Interviewer: What surface does this nanobody cover?

Designer: A mostly helical patch, with an adjoining loop, on a nitrile hydratase beta subunit-like N-terminal domain-containing protein from Alphaproteobacteria. All structures are computed, and every binding outcome is judged from those models rather than measured.

Interviewer: Here is the target: MKPGDEPPFREPWEAHAFAMTVKLHEAGHFTWPEWAAVLSEEIAEAQKRGDPDLGTTYYHHWLRALERMVKEKGLVLPGELA

And the starting nanobody: QVQLVESGGGLVQAGGSLKVSCAASGRTSDTYFMAWFRQAPGKEREFVSGIGLVDFTYYADSVKGRFTISRDNTKNTVSLQMDSLKPEDTAVYYCAASRRLLPRRFTESSFDYWGQGTQVTVSS

Structure prediction before any mutation:
């Protein structure tokens, strides 16, 4: 999923997680297709566990996807990302 | 394992400033979120400030505008500049680190690694 298609933010941390993702993309650490693939995998895994994707759990999966992307790209400290 | 070592604590007069620092060593490649907590005598350890991915910063309401958290990416060091200090800021200040990019709650249970603390004392 790319920016503009996501559910609205319910908690401040959700907006922070989204903003972190956008900043990493703007810095060239991944492409939107790469992001969409990782996020889709996280959501599919949650659905297999019976987790409803009704907006209340969506950003939990977003954050898990971001954590996965950061680890897969070898990003270790904010200084590398600024 | 990750080792966190605080330094820079001490005695300061009210209205003064002090900088505490936390050096991380060991397996630090996944300690993405670092924070300061503090504990005054007879109180629970409370969140003071945190710094996360892309230098997003977080502050408890009681310290906003007076404290500034920063990170030196080349030395794995996080610092807390404490200005306009008050007697109620007197506490042991603890450095903490999480393996999560963003803890959903800034409570003691959200952090995986802890330093031994440094005393900050603010006299009238």
């Amino acid at each position: 999923m790319k920016p503009g298609d996501e559910p609205p933010f319910r908690e401040p941390w959700e907006a922070h997680a989204f903003a972190m993702t956008v900043k990493l993309h703007e810095a060239g650490h991944f492409t939107w297709p790469e992001w969409a693939a990782v996020l889709s995998e996280e959501i599919a895994e949650a659905q297999k566990r019976g987790d409803p994707d009704l907006g209340t759990t969506y950003y939990h999966h977003w954050l898990r996807a971001l954590e996965r992307m950061v680890k897969e790209k070898g990003l270790v400290l904010p200084g590398e990302l600024a | 394992q990750v080792q966190l070592v605080e330094s820079g604590g001490g005695l300061v007069q009210a209205g003064g400033s002090l900088k505490v620092s936390c050096a991380a060593s060991g397996r630090t490649s996944d300690t993405y979120f670092m924070a300061w907590f503090r504990q005054a005598p007879g109180k629970e350890r409370e969140f003071v400030s945190g710094i996360g991915l892309v230098d997003f910063t977080y502050y408890a309401d009681s310290v906003k505008g007076r404290f500034t958290i920063s990170r030196d990416n080349t030395k794995n060091t996080v610092s807390l500049q404490m200005d306009s200090l008050k007697p109620e800021d007197t506490a042991v200040y603890y450095c903490a680190a999480s393996r999560r990019l963003l803890p959903r709650r800034f409570t003691e249970s959200s952090f995986d690694y802890w330093g031994q603390g440094t005393q900050v004392t603010v006299s009238s």

With each chain numbered sequentially, what touches what?

Designer: The binder's CDR3 meets the target's Trp13, His16, Met20 and the helix from His60 to Val70. CDR2 covers His16 to Leu24, and CDR1 reaches Val70 and loop residue Leu75.

Interviewer: What does G52D+R104Y+T107S do?

Designer: Predicted binding is greatly improved, making this the incumbent. In CDR2, Asp52 touches the target's Met20, where glycine had no stable contact. In CDR3, Tyr104 gives up arginine's hydrogen bond to His60 but stays against that residue and Trp13, plausibly good partners for an aromatic ring. Ser107, like the threonine, has no lasting contact. No single edit can take the credit.

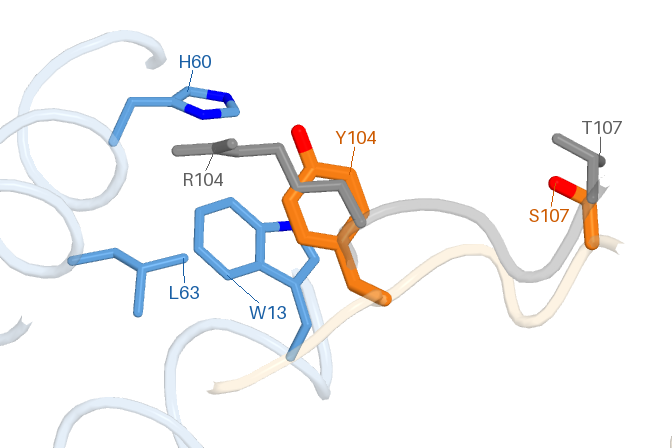
R104Y+T107S near the target's Trp13, His60 and Leu63, with old side chains gray, new ones orange and target residues blue. Each close-up shows one of several predicted models, with close polar atoms joined by dashes; the description keeps to bonds found in a majority of the models.

Interviewer: And T28I+L101N?

Designer: It is predicted to be severely damaging, with no reliable docking. The binder's Thr28 only grazes the target, but Leu101 lies against Met20, Leu66, Glu67 and Val70. A polar amide in that largely greasy site is the likelier culprit.

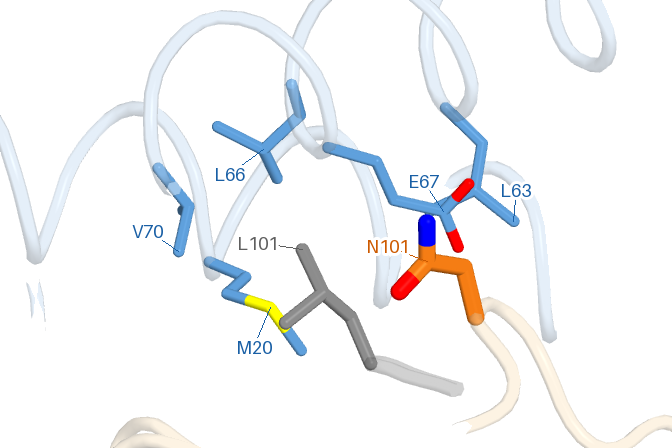
L101N overlaid on the incumbent's pose, near target Met20, Leu66 and Val70.

Interviewer: How about Y58S+L101R?

Designer: Predicted binding is sharply reduced, and the placement becomes uncertain. Serine removes the CDR2 ring resting on the target's His16, while arginine brings charge to Leu101's site. Either could hurt, even with acidic Glu67 nearby.

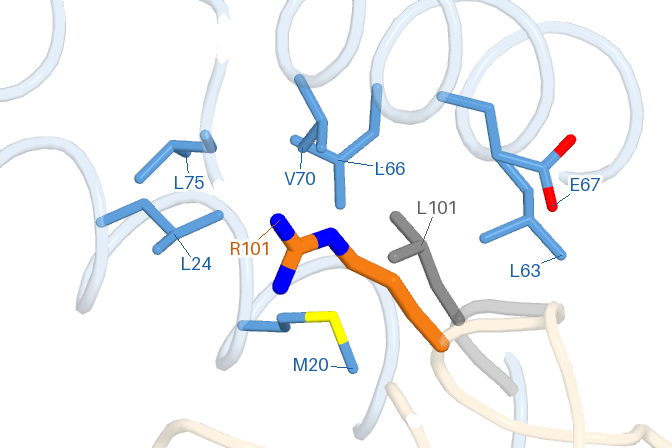
L101R superimposed on the incumbent's pose, near target Met20, Leu66 and Glu67.

Interviewer: What of L53T+F56Y+L101F?

Designer: This mutant is predicted to be very damaging and finds no convincing pose. In CDR2, Leu53 only brushes the target's Leu24 and Leu77, and Phe56 touches Ala19. Phenylalanine keeps position 101 hydrophobic, so shape may matter there, though the other edits cloud that inference.

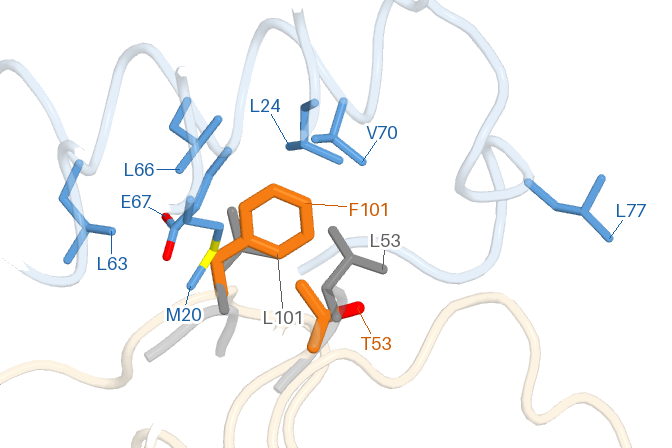
L101F and L53T near target Met20, Leu24 and Val70.

Interviewer: Take T28W+L53H+R100P.

Designer: Predicted binding is heavily reduced, with no dependable complex. Proline removes the salt bridge from the binder's Arg100 to the target's Glu67 and constrains CDR3's backbone. The new rings at the lightly engaged positions 28 and 53 may also contribute.

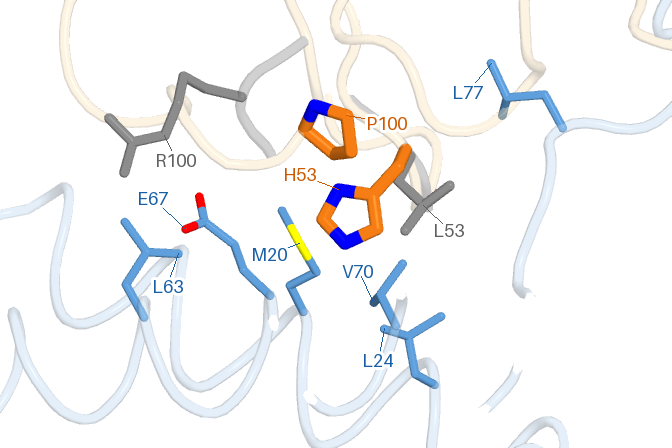
L53H and R100P laid onto the incumbent's pose, near target Leu24, Glu67 and Leu77.

Interviewer: What happens with T28L+V54L?

Designer: Predicted binding is reduced. The binder's Leu54 meets Met20, Lys23 and Leu24 just as valine does, and Leu28 only skims Glu80. Binder Arg105 gains a salt bridge to Glu11, while Ser29 leaves Val76. These contacts don't clearly explain the decline.

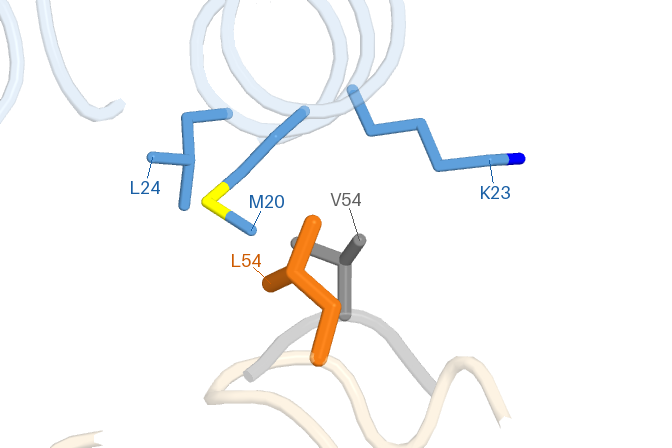
V54L beside target Met20, Lys23 and Leu24.

Interviewer: And L53N+V54T?

Designer: The pair is predicted to be strongly damaging, leaving the binding position unresolved. Threonine is about valine's size but brings a hydroxyl toward the target's Met20 and Leu24, and asparagine adds polarity next door. This stretch of CDR2 probably needs to stay greasy.

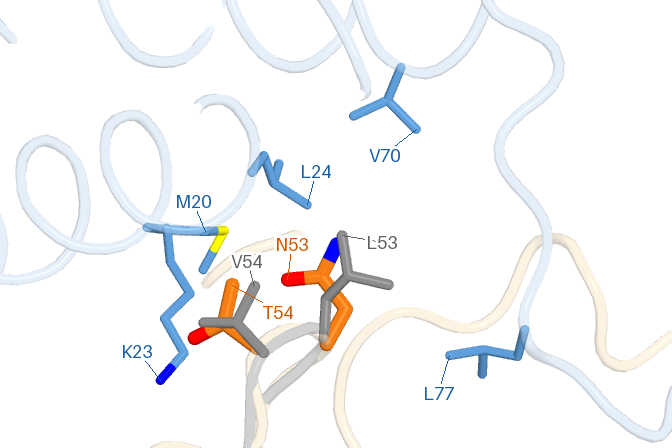
V54T and L53N overlaid on the incumbent's pose, near target Met20, Lys23 and Leu24.

Interviewer: What about T28P+Y32L in CDR1?

Designer: It is predicted to be advantageous and becomes the incumbent. Pro28 settles against the target's Val76 and Leu77. Leu32 trades tyrosine's Val70 contact and hydrogen bond to the Leu75 backbone for contact with Val76. The binder shifts, bringing its Leu53 onto Val76, Pro78 and Leu81, though its Ser29 loses hold of Val76 and Leu102 of Trp13. Better nonpolar coverage of the target's loop may explain the gain.

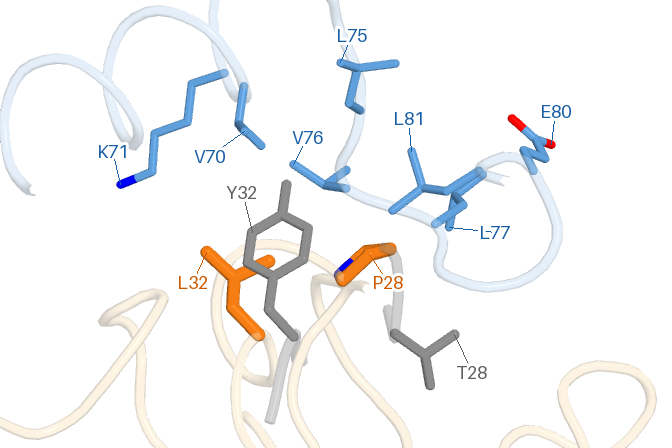
Y32L and T28P beside target Leu75, Val76 and Leu77.

Interviewer: How does L53M+F56L compare?

Designer: Predicted binding is reduced. Met53 abandons Val76, Pro78 and Leu81 for the target's Met20, Leu24 and Val70, while Leu56 keeps phenylalanine's contacts with Ala19 and Lys23. Backbone hydrogen bonds from binder Val54 to Lys23 and Leu101 to Glu67 disappear, suggesting poorer seating.

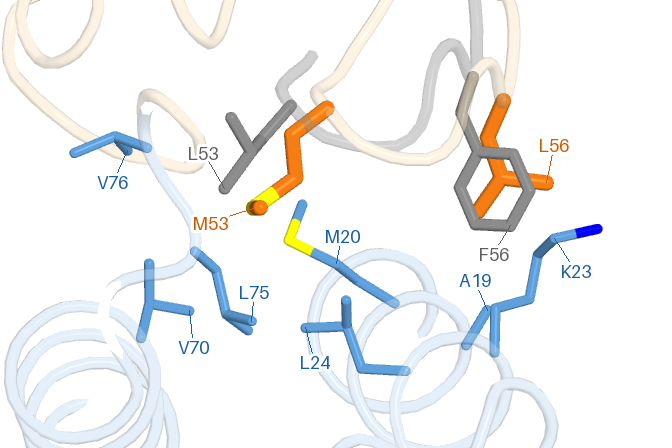
L53M and F56L near target Ala19, Lys23, Leu24 and Val76.

Interviewer: And D52E+L102W?

Designer: That is predicted to be highly damaging. Glu52 still touches the target's Met20. In CDR3, Trp102 keeps His16 and Leu63 and reaches Trp13, but loses leucine's contacts with Ala17 and Met20. Binder Leu101 also comes off Met20, so the extra bulk may be prying CDR3 away.

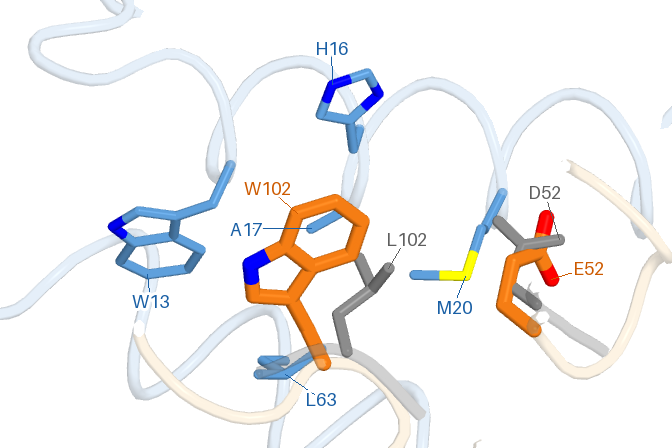
L102W and D52E near target Trp13, His16 and Met20.

Interviewer: What does F56L+P103N give?

Designer: Predicted binding is greatly reduced. Leu56 retains Ala19 and Lys23, but binder Val54 loses its hydrogen bond and Leu53 leaves Pro78. Pro103 only grazes the target's Trp13, and asparagine makes no lasting contact. Proline may help shape CDR3, though its edit isn't isolated.

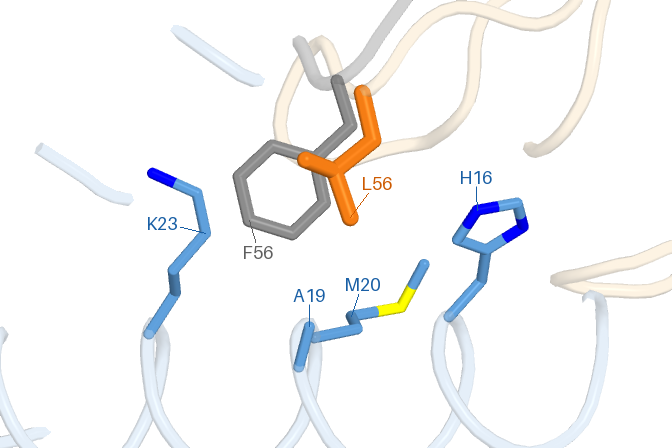
F56L beside target Ala19 and Lys23.

Interviewer: Consider L53Y+V54M+Y58H.

Designer: It is predicted to be very damaging. Tyr53 adds the target's Val70 and Leu75, with a hydrogen bond to the latter's backbone. Met54 adds Leu81 but loses the bond to Lys23. Meanwhile His58 scarcely reaches His16, and binder Leu32 and Phe56 leave Val76 and Ala19. Larger side chains seem to win local contacts at the expense of overall fit.

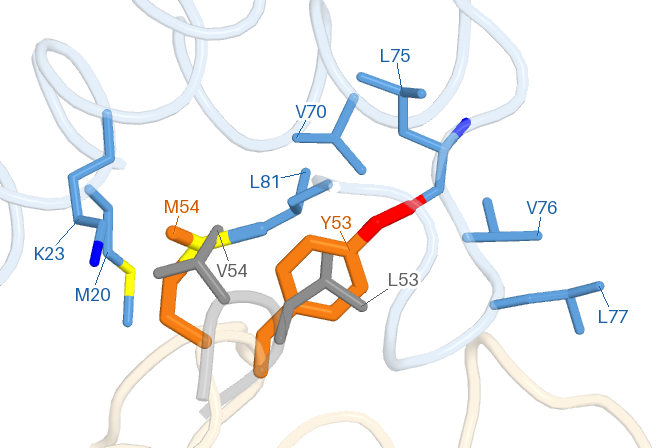
L53Y and V54M near target Lys23, Leu75 and Leu81.

Interviewer: What about D52L+Y104R?

Designer: Predicted binding is drastically reduced, without a trustworthy pose. Arginine removes the ring lying against the target's Trp13, His60 and Leu63, while leucine replaces the small, charged residue beside Met20. The starting design docks with Arg104, so that reversal alone may not explain it.

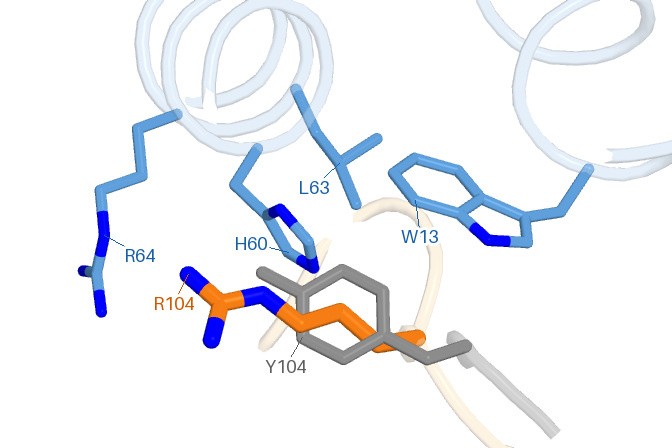
Y104R beside target Trp13, His60 and Leu63.

Interviewer: And L53I+L101F+L102W?

Designer: This mutant is predicted to be severely damaging and has no settled placement. Isoleucine changes the branching of the residue facing the target's loop. Both CDR3 leucines, which share Met20 and Leu63, become large rings that probably crowd the helices.

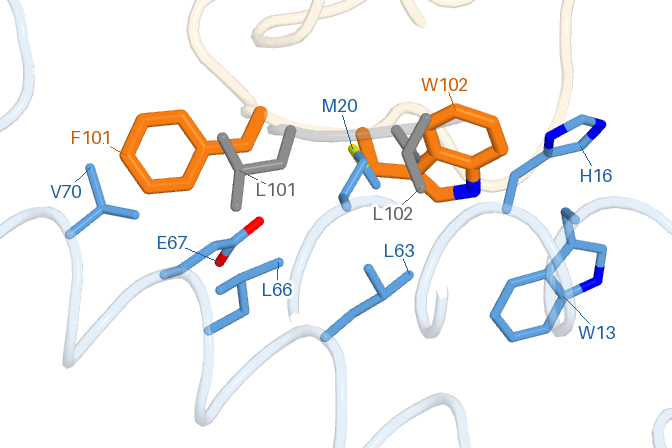
L101F and L102W near target His16, Met20 and Leu63.

Interviewer: How does S29Y+L32W fare?

Designer: It is predicted to be tolerated, with binding about unchanged, so the incumbent stays. Tyr29 rests on the target's Val76, which serine only brushes, and Trp32 keeps Val76 while adding Glu67, Val70 and Lys71. Binder Pro28 and Leu53 lose Val76, so gains and losses may cancel.

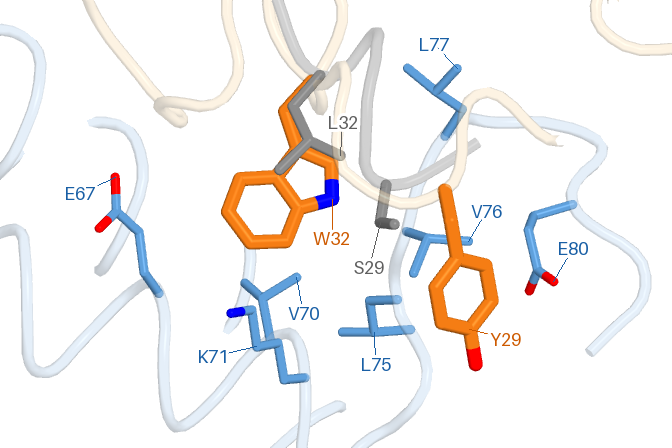
L32W and S29Y near target Val70, Lys71 and Val76.

Interviewer: What about F56S+F111L?

Designer: Predicted binding is improved, and this becomes the incumbent. Ser56 replaces phenylalanine's contacts with Ala19 and Lys23 with a hydrogen bond to the target's Lys23, whose charged tip may suit a small polar partner. Binder Val54 loses its own bond to that lysine, and Leu102 and Tyr104 leave Leu63. CDR3 position 111 has no stable target contact either way, but could act indirectly.

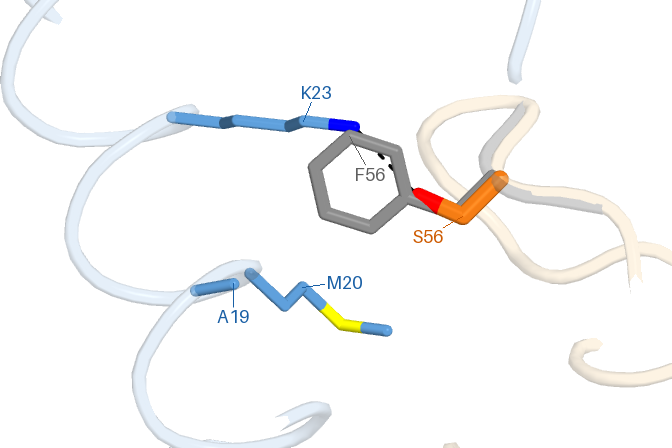
F56S beside target Ala19, Met20 and Lys23.

Interviewer: And D52I+L102M?

Designer: It is predicted to be strongly damaging, with docking left uncertain. Isoleucine replaces the aspartate beside the target's Met20, and flexible methionine replaces the leucine against His16, Ala17 and Met20. Hydrophobicity alone seems insufficient here.

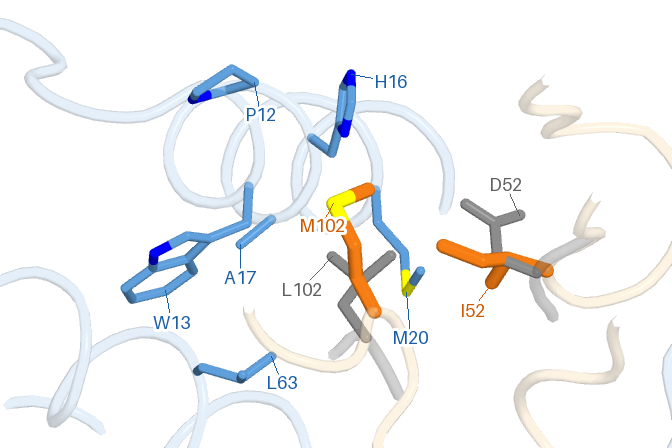
L102M and D52I superimposed on the incumbent's pose, near target His16, Ala17 and Met20.

Interviewer: What does R100F+L101R do?

Designer: Predicted binding is sharply reduced, and no credible pose emerges. Phenylalanine cannot keep Arg100's salt bridge to the target's Glu67. Moving the charge to position 101 probably places it among Met20, Leu63 and Leu66, where leucine is better suited.

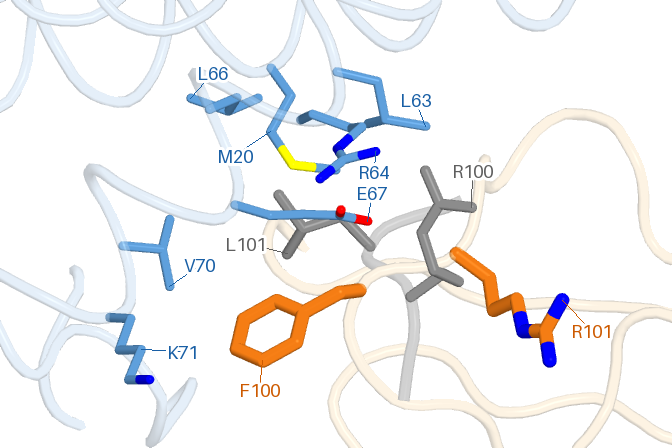
L101R and R100F laid onto the incumbent's pose, near target Met20, Leu66 and Glu67.

Interviewer: Which design comes out best?

Designer: The one carrying T28P+Y32L+G52D+F56S+R104Y+T107S+F111L, with a confidently modelled interface and predicted binding greatly improved over the start.

Its sequence is: QVQLVESGGGLVQAGGSLKVSCAASGRPSDTLFMAWFRQAPGKEREFVSGIDLVDSTYYADSVKGRFTISRDNTKNTVSLQMDSLKPEDTAVYYCAASRRLLPYRFSESSLDYWGQGTQVTVSS

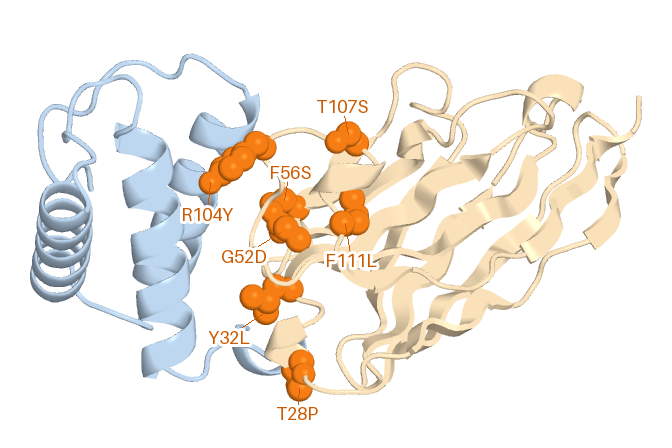
The final complex, with the target pale blue, the binder pale orange and side chains that differ from the start as orange spheres.

Interviewer: So what does this target want from a binder?

Designer: Edits come in groups, so preferences at single positions are inferences. In CDR3, the predictions favor leucines at 101 and 102 against the helices around the target's Met20, Arg100 paired with Glu67, and Tyr104 against Trp13 and His60. In CDR2, they favor Asp52 and Val54 beside Met20, Ser56 bonding to Lys23, and Tyr58 on His16. The loop around the target's Val76 suits nonpolar cover from Pro28, Leu32 and Leu53, although CDR1 accepts larger rings at 29 and 32.

The predictions argue against polar, charged or aromatic replacements for Leu101, tryptophan or methionine at 102, longer or greasy substitutes for Asp52, and swapping out Leu53 or Val54. Above all, avoid adding bulk that gains contacts at one position while unseating its neighbors.